# Recognition of a DUF3347 protein by a helical minibinder

The target was a DUF3347 domain-containing protein from Echinicola, or possibly one domain of it.

Target sequence: MKKFKVVGSLLVLTMILAASCNSKKQEETHQHGMEASEQTPATTESGKALAFKEEKSDKVFHHYLTVKNALVEGDAAAASEGAKKLLAVDGFQGQEAAKKIEAASDIAVQRDAFVALSASVEQLVASQVSSGAVYKQYCPMAFEGKGGYWLSDQEAIRNPYYGDKMLTCGRVDKVMGEL

Starting binder, 72 residues: NDEDELEIKKFLKEFKLMYPVLMKFIEKNVKKAANGELSEEEIEEALRRIENQSDVMIQKLKDFMLKMARRQ

Computed backbone of the complex, before any changes:
Amino acid sequence: MKKFKVVGSLLVLTMILAASCNSKKQEETHQHGMEASEQTPATTESGKALAFKEEKSDKVFHHYLTVKNALVEGDAAAASEGAKKLLAVDGFQGQEAAKKIEAASDIAVQRDAFVALSASVEQLVASQVSSGAVYKQYCPMAFEGKGGYWLSDQEAIRNPYYGDKMLTCGRVDKVMGEL
Amino acid sequence: NDEDELEIKKFLKEFKLMYPVLMKFIEKNVKKAANGELSEEEIEEALRRIENQSDVMIQKLKDFMLKMARRQ
């Protein structure tokens, strides 16, 4: 009973007052990288390049990002192609999700399967990052408010579940590795 | 200050799409609770998700307002 009142109070306070929730990122200030020279890919602030203990892990994450970026752009064909490349990496864990993404022509089906793919790749990243950082990101609006996670090599939010509709919906939930 | 107004319009367009998602999620769970379709644990989880949605909306508003204020 009091639990419902607490939620109601929190919603009102959150919407009316700028109740802080740990705003540790807001660094859309790094949007400036649009004009950056081509030589500055993803190692801006830290100076440490993203690296993995095994070349296989690097290939998996790179192809994972191809899928993520295709979903950001709303490009189902590119997402399918990225998943095909993931499936070519021997021993990669996440094949069930990647097969669904590769086989589908409907981006909604691909985005649904991408949740499970992101969870599988997160396990790899957590054990295999040896330099730099990977950002675990989260949009609480995804999937009719159930929420959805994904991974990025960049801190900036580019939402793969909404694409252009809510491109910046999300936050960094966790950083894996060191900047 | 046409550049600022365009940026404000883009922000508000995206921000306004978040409210229907939150309200539909609340409505769905309120109806399920009223029908006895949610356990106490499921109610707590729904409330936690509602809090997360609200927090993201407020954080995005805060970040945008600070960004605009710092440009002055």
């Amino acid at each position: 009973m009091k639990k419902f009142k607490v939620v109601g109070s929190l919603l009102v306070l959150t919407m009316i007052l700028a109740a802080s929730c740990n705003s540790k990122k807001q660094e859309e200030t790094h949007q400036h990288g649009m004009e950056a020279s081509e030589q500055t890919p993803a190692t801006t602030e830290s100076g440490k390049a993203l690296a993995f203990k095994e070349e296989k892990s690097d290939k998996v994450f790179h192809h994972y990002l191809t899928v993520k970026n295709a979903l950001v752009e709303g490009d189902a064909a590119a997402a399918s192609e990225g998943a095909k490349k993931l499936l070519a990496v021997d021993g990669f864990q996440g094949q069930e999700a990647a097969k669904k993404i590769e086989a589908a022509s409907d981006i909604a089906v691909q985005r649904d399967a991408f949740v499970a793919l992101s969870a599988s790749v997160e396990q790899l990243v957590a054990s295999q990052v040896s330099s730099g950082a990977v950002y675990k990101q989260y949009c609480p609006m995804a999937f009719e408010g159930k929420g959805g996670y994904w991974l990025s090599d960049q801190e900036a939010i580019r939402n793969p579940y909404y694409g252009d509709k809510m491109l910046t919906c999300g936050r960094v939930d966790k950083v894996m590795g060191e900047l | 200050n046409d550049e600022d107004e365009l940026e404000i319009k883009k922000f508000l367009k995206e921000f306004k799409l978040m409210y229907p998602v939150l309200m539909k999620f609340i409505e769905k769970n309120v109806k399920k609770a009223a029908n006895g379709e949610l356990s106490e644990e499921e109610i707590e989880e729904a409330l936690r998700r509602i809090e997360n949605q609200s927090d993201v909306m407020i954080q995005k508003l805060k970040d945008f307002m600070l960004k605009m204020a710092r440009r002055q």

The site consisted mostly of two target loops, around P140–G147 and K165–G170, which offered methionines, charged side chains and exposed backbone to two helices of the binder. Nothing was measured at the bench: all structures and effects on binding were computed. Each trial modified the running best and was compared with it.

## Trial 1. Q53→R

The binder's Q53, in helix 2, lay against target P140 and M141 and hydrogen-bonded to the G145 backbone. The predicted effect of Q53→R on binding was strongly detrimental, and it was discarded. No reliable bound arrangement emerged. Arginine's length and charge may have been hard to accommodate so near the loop.

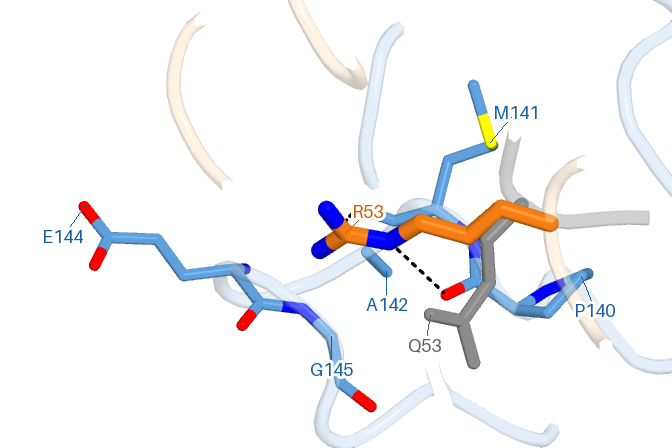
Q53→R, with the old side chain gray, the new one orange, and target residues including P140, M141 and G145 blue. Each close-up shows one of several predicted models, with close polar atoms joined by dashes; the text counts only contacts that most of the models share.

## Trial 2. V56→Y

V56, in binder helix 2, touched only target P140. The V56→Y variant showed better predicted binding and became the running best. In a shifted pose, tyrosine reached target P140, C169 and G170 and hydrogen-bonded to the backbone of T168 and G170. Its ring and hydroxyl probably helped by bridging loops that valine could not span.

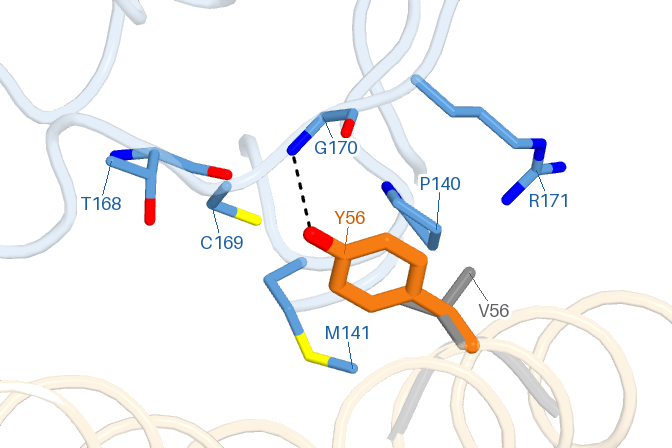
V56→Y with target P140, T168, C169 and G170.

## Trial 3. Q53→M

Binder Q53 now rested on target P140, M141 and G145, still hydrogen-bonded to the G145 backbone. Applied to this binder, Q53→M was predicted to be highly detrimental to binding and was not kept. The variant could not be placed with confidence. Methionine cannot replace the amide's hydrogen bond, which this pose may have needed.

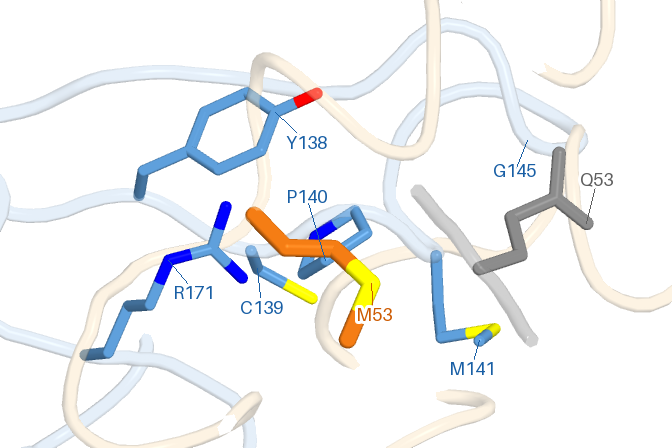
Q53→M beside target P140, M141 and G145.

## Trial 4. L17→E

In helix 1, binder L17 leaned on target K165 and M166. The L17→E variant showed improved binding in the prediction and was carried forward. Glutamate kept both neighbours, and its charge may have suited K165, although no salt bridge appeared there. The pose also shifted: binder F25 met target E144, binder K28 formed a salt bridge with it, and binder R49 bonded to the target's F143 backbone. The benefit may therefore have been partly indirect.

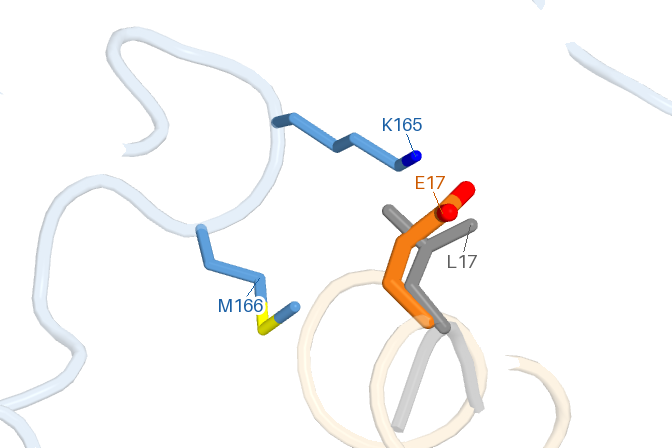
L17→E with target K165 and M166.

## Trial 5. E14→P and S54→L

Binder E14, in helix 1, touched target M166 and T168, hydrogen-bonding to the T168 side chain and the backbone of L167 and T168. S54, in helix 2, had no steady target contact. With E14→P and S54→L, the modelled association seemed to deteriorate sharply, and both were dropped. No dependable pose remained. Proline could have removed those bonds and distorted the helix, but neither substitution was tested alone.

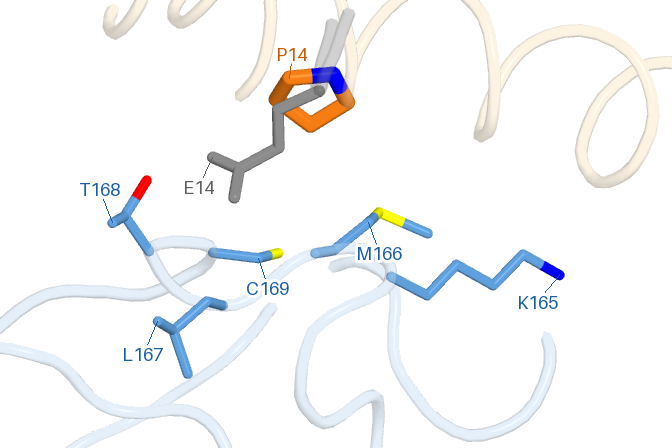
E14→P beside target M166, L167 and T168.

## Trial 6. N52→I

N52, in binder helix 2, touched target P140 and hydrogen-bonded to Y138 and the G145 backbone. The computed effect of N52→I on binding was about neutral, so asparagine stayed. Isoleucine retained only the P140 contact. As the pose moved, binder R49 gained bonds to target Y138 and the K146 backbone, perhaps offsetting the losses.

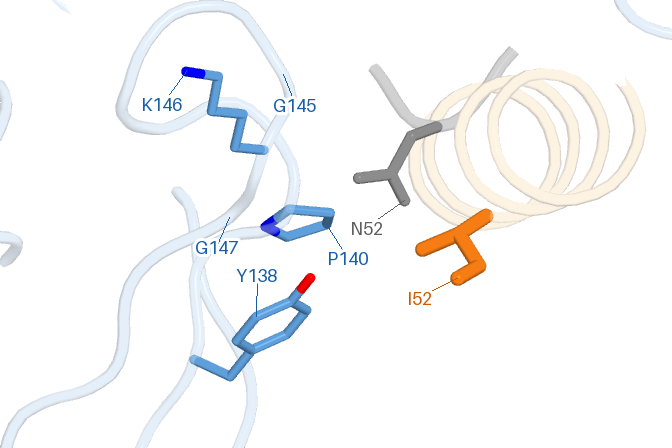
N52→I with target Y138, P140 and G145.

## Trial 7. F25→Y

The ring of binder F25, in helix 1, lay against target E144. The F25→Y variant showed essentially unchanged predicted binding and was not adopted. Despite a shift in pose, tyrosine made the same contact, its hydroxyl apparently finding no partner.

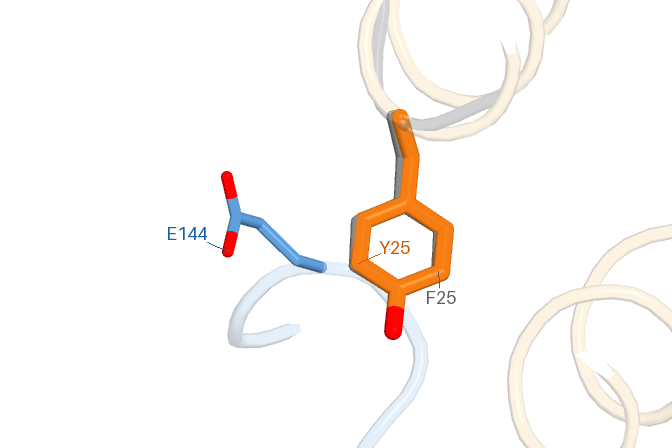
F25→Y beside target E144.

## Trial 8. E14→Q

Binder E14 still touched target M166 and held its hydrogen bonds to L167 and T168. Applied to this binder, E14→Q was predicted to be detrimental to binding, and glutamate stayed. Glutamine bonded only to T168 and lost the packing, while binder K60 lost its own bonds to T168. The neutral amide seemingly weakened the polar network and supplied nothing in exchange.

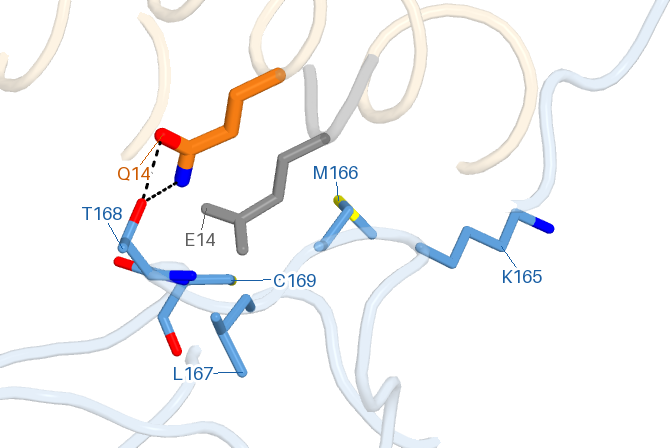
E14→Q with target M166, L167 and T168.

## Trial 9. R49→W

From helix 2, binder R49 lay along target E144, G145 and K146, hydrogen-bonded to the backbone of F143 and E144, and formed a salt bridge with E144. The R49→W variant showed greatly reduced binding in the prediction and was set aside. Its position on the target was uncertain. A rigid, neutral indole probably could not reproduce arginine's charge pairing and hydrogen bonds.

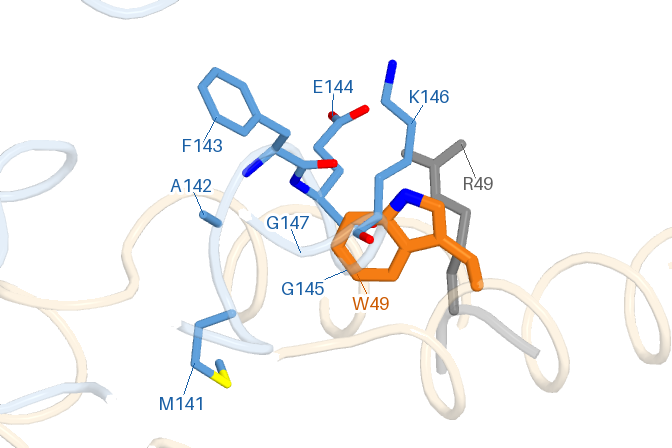
R49→W beside target F143, E144, G145 and K146.

## Trial 10. I50→F

Binder I50, in helix 2, made no lasting contact with the target. With I50→F, the modelled association seemed to hold, and the running best stood. The pose moved, but phenylalanine also found no steady partner, which may explain the indifference.

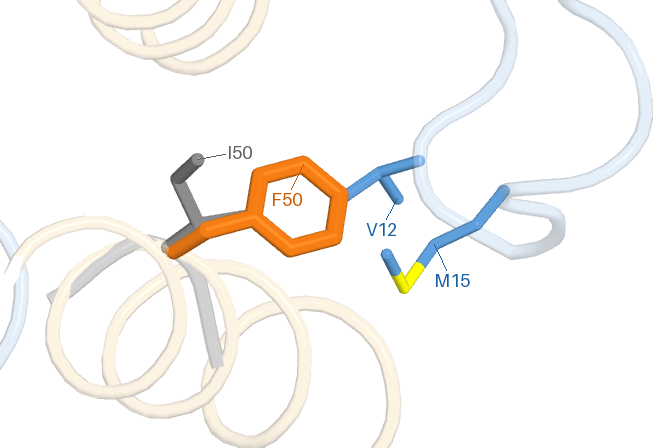
I50→F with target V12 and M15.

## Trial 11. E14→L

This substitution removed the binder carboxylate that bonded to target L167 and T168 beside M166. The predicted effect of E14→L on binding was roughly neutral, and it was not retained. Leucine settled against target M166 and C169, and binder F15 reached target I16 in a shifted pose. Binder K60 lost its T168 bonds, as with glutamine, but here new nonpolar contacts may have compensated.

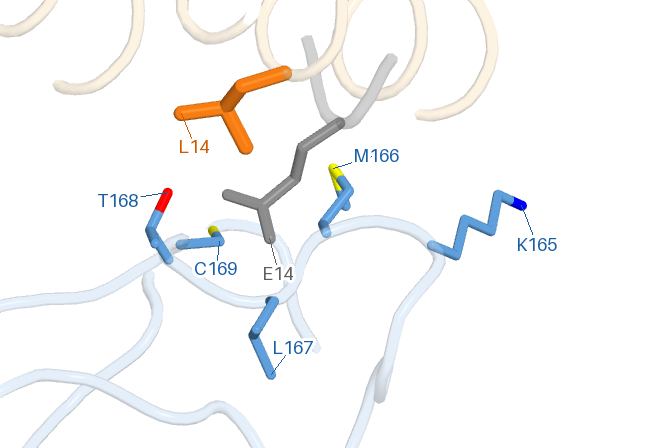
E14→L beside target M166, T168 and C169.

## Trial 12. R49→K

Binder R49 still engaged the charge of target E144 and the backbone of F143 and E144. The R49→K variant showed much poorer predicted binding, so arginine remained. No trustworthy pose was found. Positive charge alone appeared insufficient, suggesting that the guanidinium group's reach and multiple hydrogen-bond donors mattered.

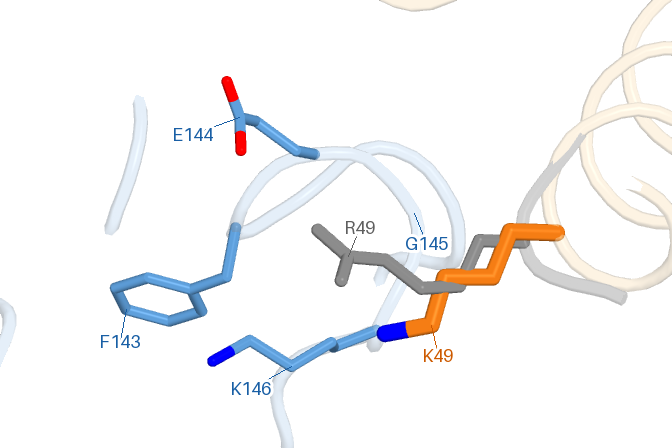
R49→K with target F143, E144, G145 and K146.

## Trial 13. Y19→W and L47→I

Binder Y19, in helix 1, touched the target's L17, outside the main site, while L47, in helix 2, had no stable target contact. Applied together, Y19→W and L47→I were predicted to be beneficial for binding, and both entered the running best. The pose shifted, yet neither new residue steadily touched the target. The contacts did not explain the gain, and neither substitution could be credited alone.

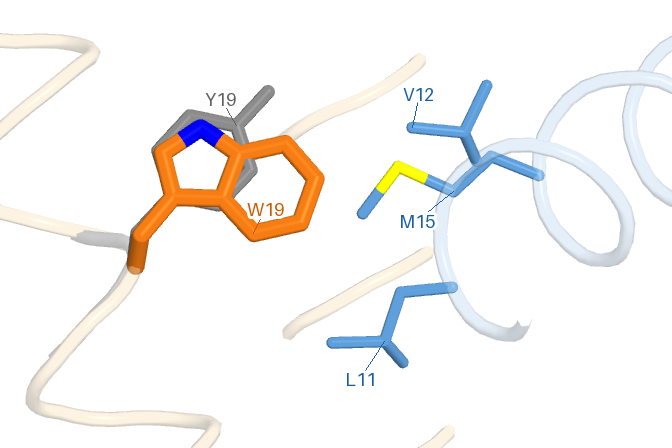
Y19→W with target L11, V12 and M15.

## Trial 14. Q53→M

Binder Q53 at this stage touched target M141 and G145. The Q53→M variant showed improved computed binding to the target and was kept. In an adjusted pose, methionine lay against target M141, E144 and G145. The same substitution had been very harmful in trial 3, but glutamine had since lost its hydrogen bond to G145. With no bond left to sacrifice, a flexible nonpolar chain probably fitted better.

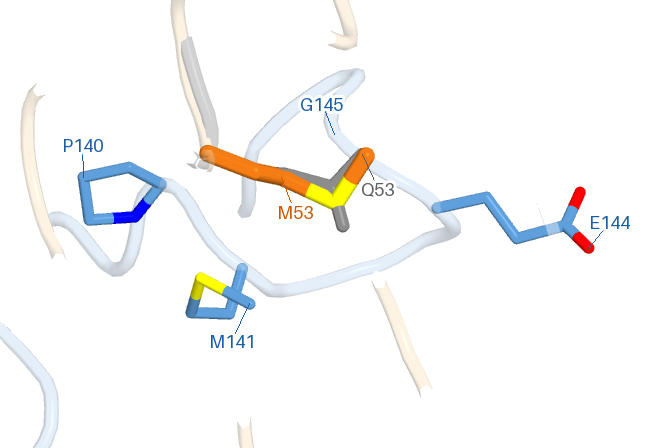
Q53→M beside target M141, E144 and G145.

## Trial 15. E40→R and R49→S

In binder helix 2, E40 had no persistent target contact, whereas R49 kept its salt bridge to target E144 and its bonds to the loop backbone. With E40→R and R49→S, the predicted association seemed to deteriorate, and neither was kept. The pose shifted, and serine touched only target G145, while R40 found no partner. Losing arginine's bonds was a plausible cause, though the two substitutions were not separated.

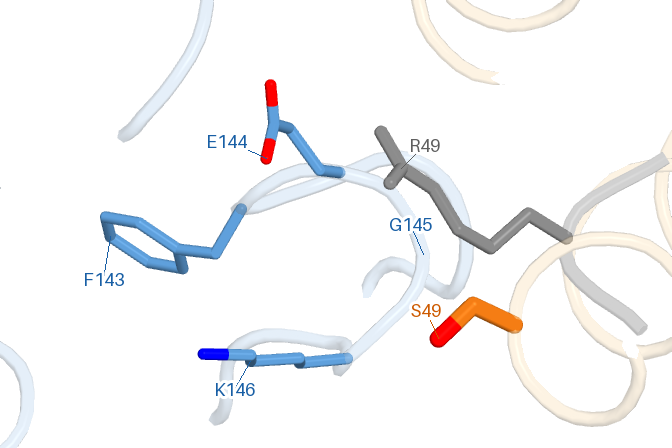
R49→S with target F143, E144, G145 and K146.

## The final design and the target's preferences

The overall best carried L17→E, Y19→W, L47→I, Q53→M and V56→Y. It was predicted to bind far better than the starting design, with a confidently modelled interface.

Final binder: NDEDELEIKKFLKEFKEMWPVLMKFIEKNVKKAANGELSEEEIEEAIRRIENMSDYMIQKLKDFMLKMARRQ

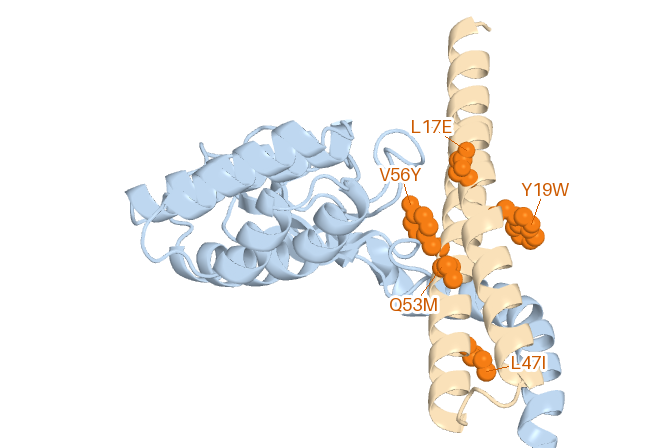
The final complex, with the target pale blue, the binder pale orange and side chains that differ from the start as orange spheres.

The predictions favored a binder that covered the target's methionines while hydrogen-bonding to the loop backbones. Binder M18, V21, M53 and M57 gathered around target M141, and tyrosine at binder position 56 spanned both loops. Position 49 called for arginine, facing target E144 and the adjacent backbone, and glutamate was preferred to leucine at 17, beside target K165. Binder E14 and K60 held target T168, although leucine was tolerated at 14. Methionine at 53 was favored only in the later design, where glutamine no longer bonded to the backbone, and W19 and I47 were supported only as a pair.

The predictions argued against lysine or tryptophan at binder position 49, arginine at 53 and glutamine at 14. Proline at 14 and serine at 49 were also suspect, though each was tried only alongside another substitution.